The target was a cytotoxin from Thermodesulfobacteriota, possibly a single domain of the full protein. Its binding site was mostly helical, with aromatic side chains lying among charged ones.

Target sequence: MKHRFTRRFEKAYARLPEDVKGLFDKKLNQFLQNPWYPSFRTKRIRSTGNVWEARLTKKYRFTFEINQDVIIFRNIGSHDIIDGEKD

Starting antibody Fv: VH: EVQLVESGGGLVQPGGSLRLSCAASGFTISNYAIHWVRQSPGKGLEWVARIKSNSGSTRYADSVKGRFTISADTSKNTAYLQMNSLRAEDTAIYYCSRSTELNPRVFYYWGQGTLVTVSS VL: DIQMTQSPILLSASVGDRVTITCRASQDIDYRLAWYQQRTNGSPRLLIYSADNLQSGVPSRFSGSRSGTDFTLTISSLQPEDEADYYCQQAYDELLTFGAGTKVEIK

Here is the predicted structure of the unmutated complex.
Amino acid sequence: MKHRFTRRFEKAYARLPEDVKGLFDKKLNQFLQNPWYPSFRTKRIRSTGNVWEARLTKKYRFTFEINQDVIIFRNIGSHDIIDGEKD
Amino acid sequence: EVQLVESGGGLVQPGGSLRLSCAASGFTISNYAIHWVRQSPGKGLEWVARIKSNSGSTRYADSVKGRFTISADTSKNTAYLQMNSLRAEDTAIYYCSRSTELNPRVFYYWGQGTLVTVSS
Amino acid sequence: DIQMTQSPILLSASVGDRVTITCRASQDIDYRLAWYQQRTNGSPRLLIYSADNLQSGVPSRFSGSRSGTDFTLTISSLQPEDEADYYCQQAYDELLTFGAGTKVEIK
Repeated sequence: MKHRFTRRFEKAYARLPEDVKGLFDKKLNQFLQNPWYPSFRTKRIRSTGNVWEARLTKKYRFTFEINQDVIIFRNIGSHDIIDGEKD
Repeated sequence: EVQLVESGGGLVQPGGSLRLSCAASGFTISNYAIHWVRQSPGKGLEWVARIKSNSGSTRYADSVKGRFTISADTSKNTAYLQMNSLRAEDTAIYYCSRSTELNPRVFYYWGQGTLVTVSS
Repeated sequence: DIQMTQSPILLSASVGDRVTITCRASQDIDYRLAWYQQRTNGSPRLLIYSADNLQSGVPSRFSGSRSGTDFTLTISSLQPEDEADYYCQQAYDELLTFGAGTKVEIK
């Protein structure tokens, strides 16, 4: 699928540990081919219309939305980023 | 540790050919875009080409299009720049560099460079 | 082509000084601007990307900012190891272009 990174995502990514950045980079192509692959544990964030979360590690998540077959990456970080999407 | 090591530079006559190699370690090149950037006293830093080996997508600067070919061998974790029909203005230090899908036009890591001299 | 105009071309300063280098883009490039350091006989090294994001391993005395098409690299307290050439680069267009460079010398 086509994709885009928001500026919020870019700033959040920049603050990640280097090993977590590397892991996201490694997993990105697999995610774009199939966002629903089981290891990502992709699910819709309740109280949002179209925002999804995916798991990178036990600690780290990222959020995205899909608009006209484009994945828009919204945020990445600890599980606390999920609460930031609900408002 | 991320490392990029260029090789294959040297002295060549105009119209000749060289193949540059960029050996990567500390990461898998299929997860990143790999670029060649050259530096000369007359033109400074100049982007040359890039490859995204996950898609096979390539792009070239107009000054080298049709003469240079960028490629990758993921089994060797190595990118290449095949340079044909070399001209005096291609004389430069050639660097390989890594970017990401996140910032595909930003050069995060650079090798030490390899010198290409095109002279009679 | 997007032209990147750096100033000054040469800057001479003392250890501890605050140093400012500017780069102007010939058109709007949003925040898509990177800064590189190149020491004598060295390769370029990424300092700042996306105008103001500090690359991992770069000292916090380096910072970047944007005002429209004007971009600034600041070294808050110049150190001897900061003597180098500095380049800006637009990351907006696929035809990537660099500034001509700024040489920073220690007095």

Residues were numbered sequentially along each chain. All structures and binding outcomes were computed rather than measured.

## Step 1

The starting design received heavy-chain p.Asn31Ser/light-chain p.Arg32Tyr. Asn31 had grazed target Asp25, Lys26 and Asn29, while Arg32 had formed a salt bridge with target Glu10. The pair was predicted to be damaging. No reliable pose emerged; losing the salt bridge may have mattered, but neither mutation was tested alone.

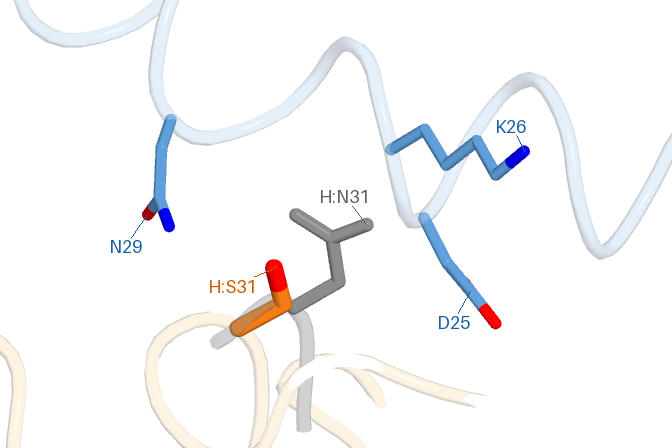
Heavy-chain p.Asn31Ser near target Asp25, Lys26 and Asn29, with the old side chain gray, the new one orange and target residues blue. Dashes in these pictures mark polar contacts in a single prediction; some don't hold up in repeat predictions, and the text doesn't count them.

## Step 2

Heavy-chain p.Leu102Phe enlarged a CDR-H3 side chain that rested against target Phe5, Phe9, Glu10 and Tyr13. This was expected to hurt. The complex could not be modelled confidently, perhaps because the ring was too bulky for this aromatic patch.

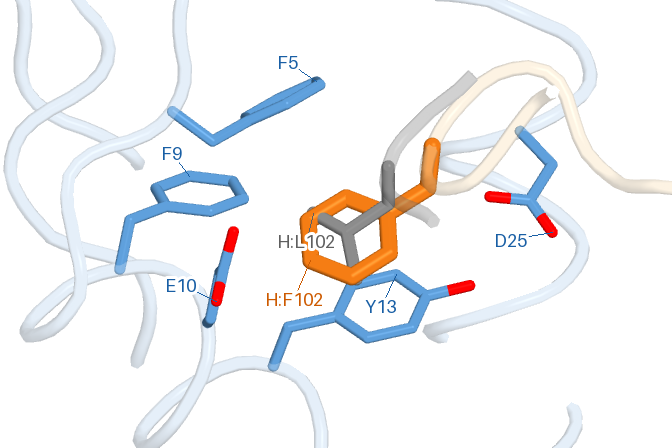
Heavy-chain p.Leu102Phe with target Phe5, Phe9, Glu10 and Tyr13.

## Step 3

Heavy-chain p.Leu102Val/light-chain p.Asp52Pro altered the same leucine and an aspartate that paired with target Arg7 and Lys11. By the model, the variant was less likely to bind. Its placement was uncertain. Proline removes the charge and constrains the backbone, but its effect could not be separated from that of valine.

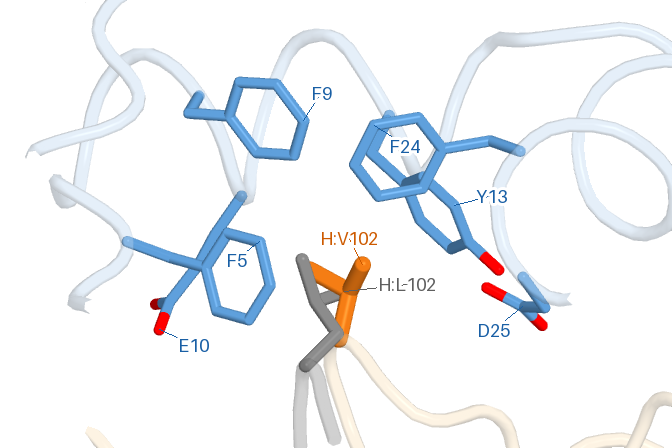
Heavy-chain p.Leu102Val with target Phe5, Phe9, Tyr13 and Phe24.

## Step 4

Heavy-chain p.Leu102Gly removed the side chain from the aromatic patch altogether. A predicted loss followed, and the starting design remained the current lead. There was no dependable pose, plausibly because glycine left the patch uncovered and loosened the loop.

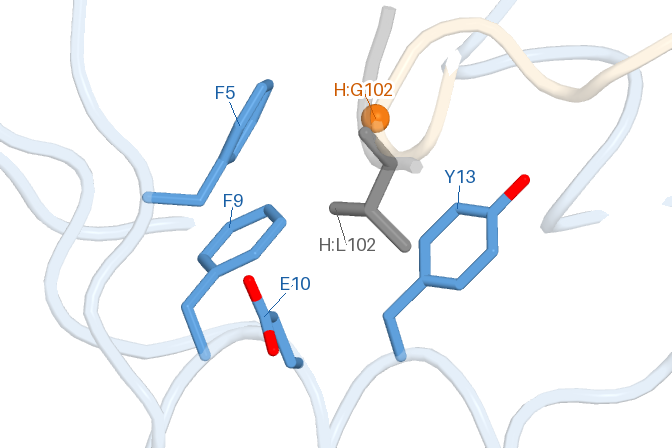
Heavy-chain p.Leu102Gly laid onto the earlier design's pose, with target Phe5, Phe9, Glu10 and Tyr13.

## Step 5

In heavy-chain p.Glu101Ser/light-chain p.Asn53Glu, the outgoing glutamate had lain against target His3 and Leu28, and the asparagine had hydrogen-bonded to target Lys11. The combination was predicted to be advantageous and became the current lead.

Ser101 hydrogen-bonded to target Asp25, and Glu53 formed a salt bridge with Lys11. Heavy-chain Leu102 also reached target Phe24, although light-chain Ser56 lost its hydrogen bond to target Glu18. Either removing an acid near Asp25 or adding one near Lys11 could have helped.

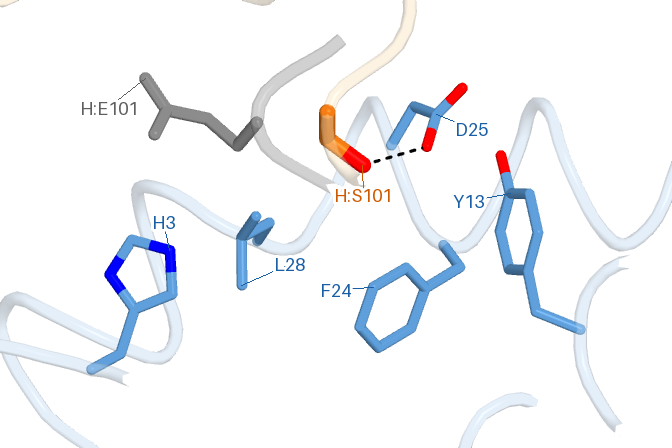
Heavy-chain p.Glu101Ser with target His3, Asp25 and Leu28.

## Step 6

Heavy-chain p.Thr100Arg/p.Asn103Phe replaced a threonine that only brushed target Tyr13 and Asp25 and an asparagine with no stable contact. The model rated this variant more likely to bind, and it became the current lead.

Arg100 bridged target Glu18 and Asp25, hydrogen-bonded to Tyr13 and lay along Lys21. Phe103 packed against target Glu10 and Tyr13. Together, the added charge pairing and buried surface probably outweighed the loss of a hydrogen bond between heavy-chain Tyr32 and Asp25.

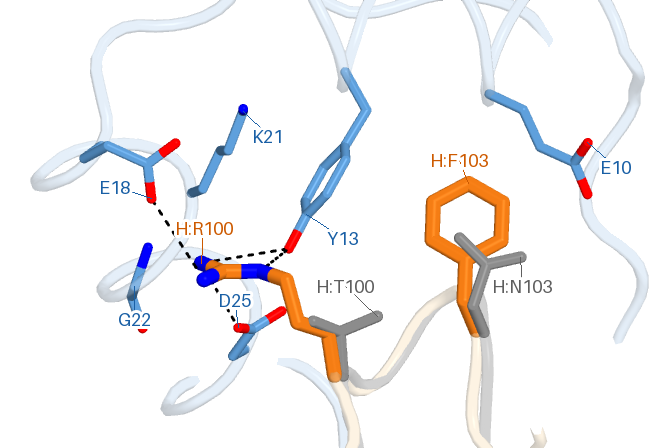
Heavy-chain p.Thr100Arg/p.Asn103Phe with target Glu10, Tyr13, Glu18, Lys21 and Asp25.

## Step 7

Light-chain p.Ser56Val changed a CDR-L2 residue resting on target Glu18. It was predicted to be tolerated, with no clear benefit, and was not retained. Valine kept that contact, suggesting the hydroxyl was dispensable, while a salt bridge from light-chain Glu53 to target Arg15 disappeared.

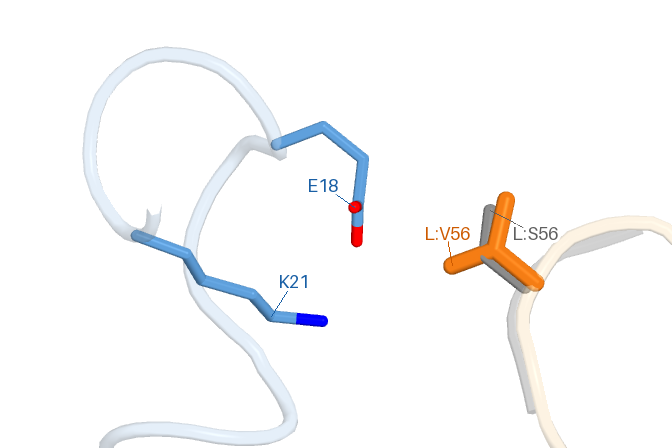
Light-chain p.Ser56Val with target Glu18 and Lys21.

## Step 8

Heavy-chain p.Leu102Val was applied alone, shortening a side chain that by then touched target Phe5, Phe9, Glu10, Tyr13 and Phe24. The result was a large predicted gain, and the variant became the current lead.

Valine kept all those partners. Heavy-chain Arg100 now packed against Tyr13, and light-chain Tyr49 against target Ala14, although the light-chain salt bridges from Asp52 to target Arg7 and from Glu53 to target Arg15 were lost. The compact side chain may have let neighbouring residues settle closer. The predicted loss in step 3 could therefore have reflected the proline or the earlier background.

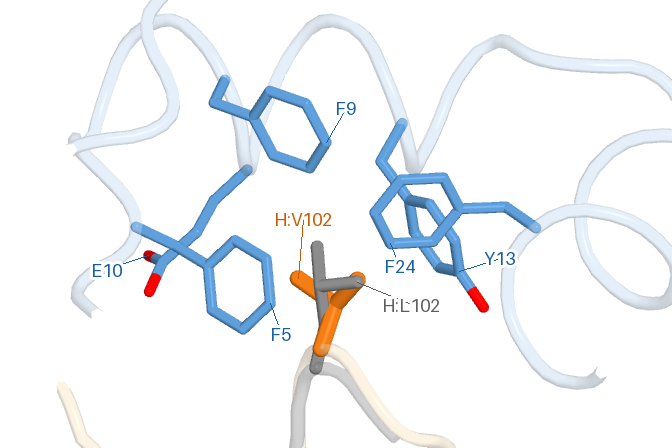
Heavy-chain p.Leu102Val with target Phe5, Phe9, Glu10, Tyr13 and Phe24.

## Step 9

Heavy-chain p.Ser101Ile replaced a serine that held target Asp25 through both backbone and side-chain hydrogen bonds. It was expected to hurt severely and was discarded. Isoleucine touched Asp25 and target Leu28 but made neither bond, probably leaving the carboxylate poorly satisfied beside a nonpolar group.

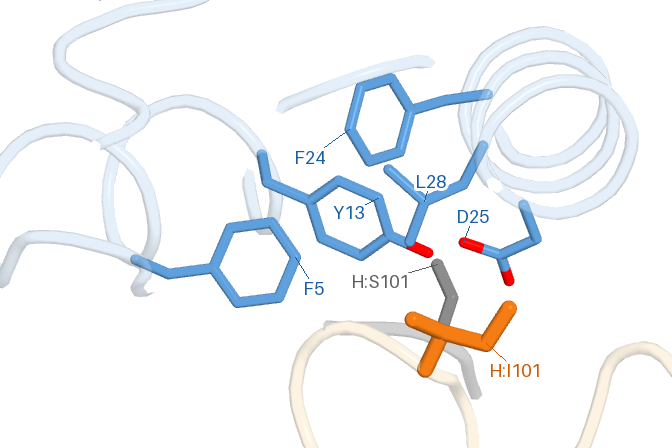
Heavy-chain p.Ser101Ile with target Asp25 and Leu28.

## Step 10

Heavy-chain p.Asn31Gly/p.Arg100Lys changed the asparagine grazing target Asp25, Lys26 and Asn29, and the arginine engaging Tyr13, Glu18, Lys21 and Asp25. A large predicted loss ruled the pair out.

Gly31 only skimmed Asn29. Lys100 kept the Glu18 salt bridge, but lost Asp25 and Tyr13 and placed its charge near target Lys21. Lysine probably could not span the partners of arginine's broad guanidinium group, though glycine may also have contributed.

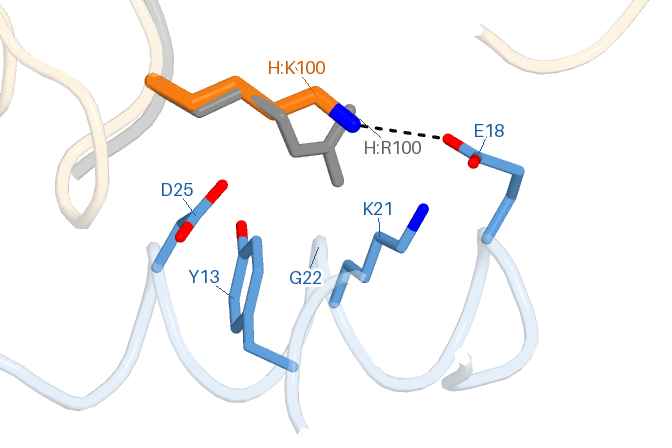
Heavy-chain p.Arg100Lys with target Tyr13, Glu18, Lys21 and Asp25.

## Step 11

Before heavy-chain p.Ser30Lys/p.Tyr109Asp, the Ser30 backbone hydrogen-bonded to target Asn29, and Tyr109 made marginal contact with target Glu18. The double mutant was less likely to bind, by the model, and was dropped.

Lys30 merely brushed Asn29, Asp109 had no lasting contact, and heavy-chain Ser101 lost its side-chain hydrogen bond and packing with target Asp25. Either mutation might have shifted the loops.

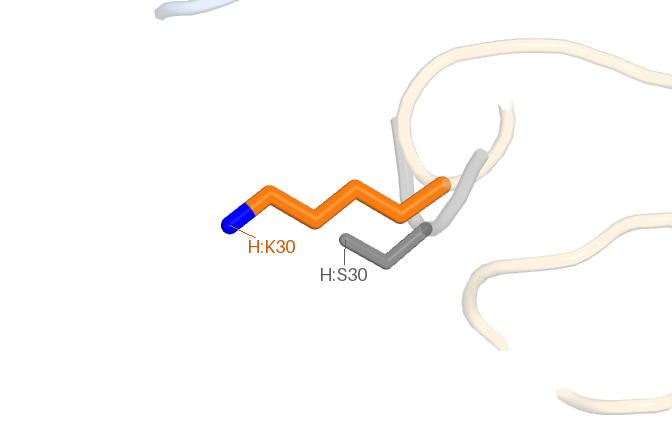
Heavy-chain p.Ser30Lys, with no target residue close enough to be drawn.

## Step 12

Light-chain p.Glu53Trp replaced the salt-bridge partner of target Lys11. The prediction was essentially neutral, so the current lead stood. Tryptophan spread across target Glu10, Lys11 and Ala14, apparently trading charge pairing for comparably useful packing.

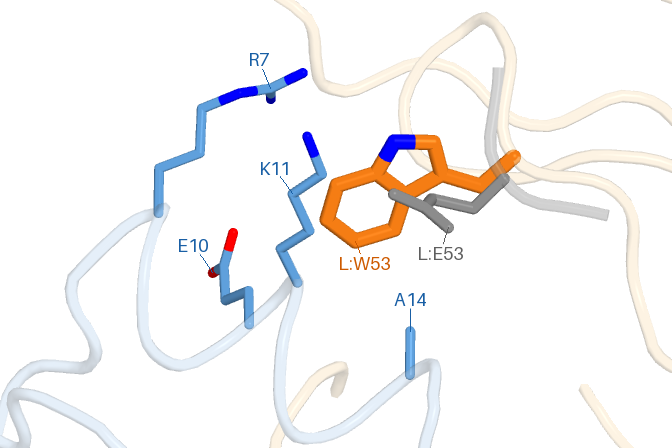
Light-chain p.Glu53Trp with target Glu10, Lys11 and Ala14.

## Step 13

Heavy-chain p.Phe103Tyr added a hydroxyl to the ring lying against target Glu10 and Tyr13. This was predicted to be damaging and was not kept. Tyrosine preserved the packing and hydrogen-bonded to the Glu10 backbone, while light-chain Glu53 reached target Ala14. These contacts did not explain the result.

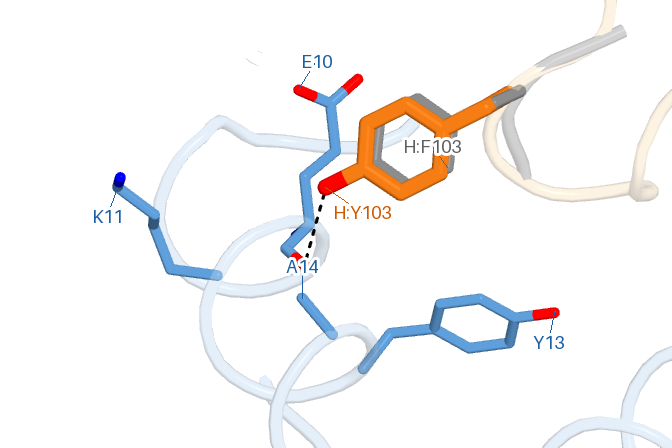
Heavy-chain p.Phe103Tyr with target Glu10, Tyr13 and Ala14.

## Step 14

Heavy-chain p.Phe103Lys exchanged the same ring for a flexible, charged side chain. The model made binding far less likely, and phenylalanine was retained. Lysine formed a salt bridge with target Glu10 but lost Tyr13, suggesting that nonpolar packing mattered more here than charge pairing.

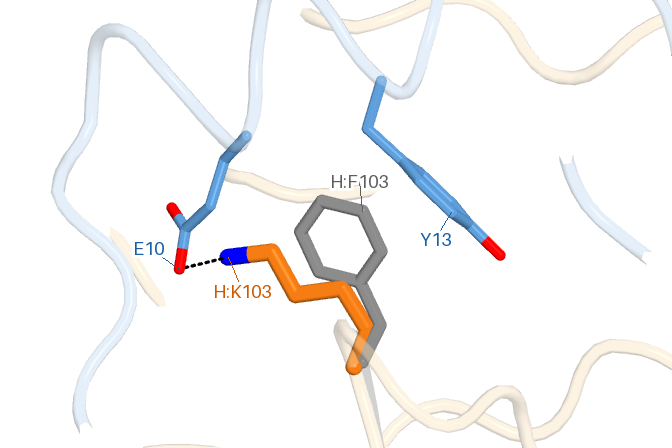
Heavy-chain p.Phe103Lys with target Glu10 and Tyr13.

## Step 15

Heavy-chain p.Val102Met lengthened the side chain facing target Phe5, Phe9, Glu10, Tyr13 and Phe24. It brought a large predicted loss and was rejected.

Methionine touched the same residues, and light-chain Asp52 and Glu53 gained contacts with target Arg7 and Ala14, respectively. However, heavy-chain Arg100 stopped packing against Tyr13, heavy-chain Ser101 lost its side-chain bond to target Asp25, and light-chain Tyr49 left Ala14. The extra length probably displaced these neighbours.

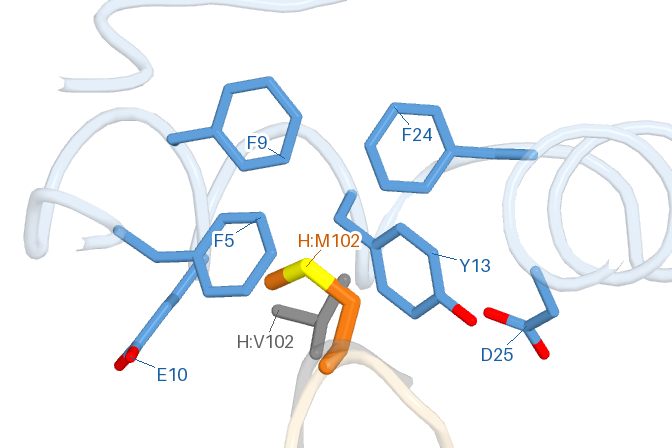
Heavy-chain p.Val102Met with target Phe5, Phe9, Tyr13, Phe24 and Asp25.

## Resulting design

The best design came from step 8 and carried heavy-chain p.Thr100Arg/p.Glu101Ser/p.Leu102Val/p.Asn103Phe and light-chain p.Asn53Glu. It had a confidently modelled interface and was predicted to be far more likely to bind than the starting design.

Final sequence: VH: EVQLVESGGGLVQPGGSLRLSCAASGFTISNYAIHWVRQSPGKGLEWVARIKSNSGSTRYADSVKGRFTISADTSKNTAYLQMNSLRAEDTAIYYCSRSRSVFPRVFYYWGQGTLVTVSS VL: DIQMTQSPILLSASVGDRVTITCRASQDIDYRLAWYQQRTNGSPRLLIYSADELQSGVPSRFSGSRSGTDFTLTISSLQPEDEADYYCQQAYDELLTFGAGTKVEIK

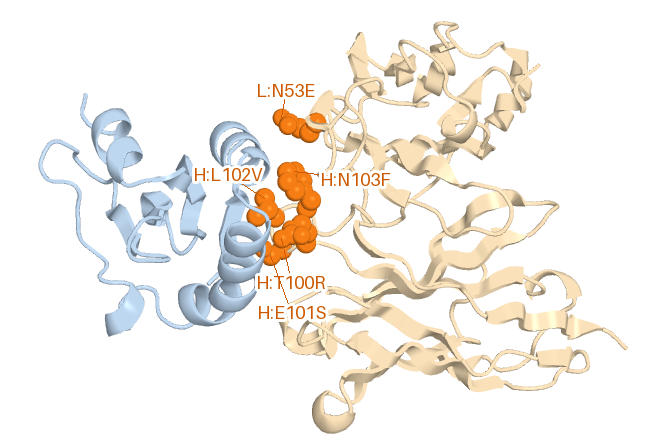
The final complex, with the target pale blue, the binder pale orange and side chains differing from the start shown as orange spheres.

## Preferences of the site

The predictions favored an interface centred on heavy-chain positions 100 to 103: arginine spanning target Glu18 and Asp25, a small hydrogen-bonding serine beside Asp25, a compact valine in the aromatic patch, and phenylalanine against Glu10 and Tyr13. Around this core, heavy-chain Ser30 and Asn54 held target Asn29, and light-chain Tyr31 and Arg32 held target Glu10. Light-chain position 53 accepted glutamate or tryptophan, and position 56 serine or valine.

In the heavy chain, the predictions argued against isoleucine at 101, glycine or side chains larger than valine at 102, tyrosine or lysine at 103, and probably lysine at 100. They favored a close fit across this loop over any single added hydrogen bond or salt bridge.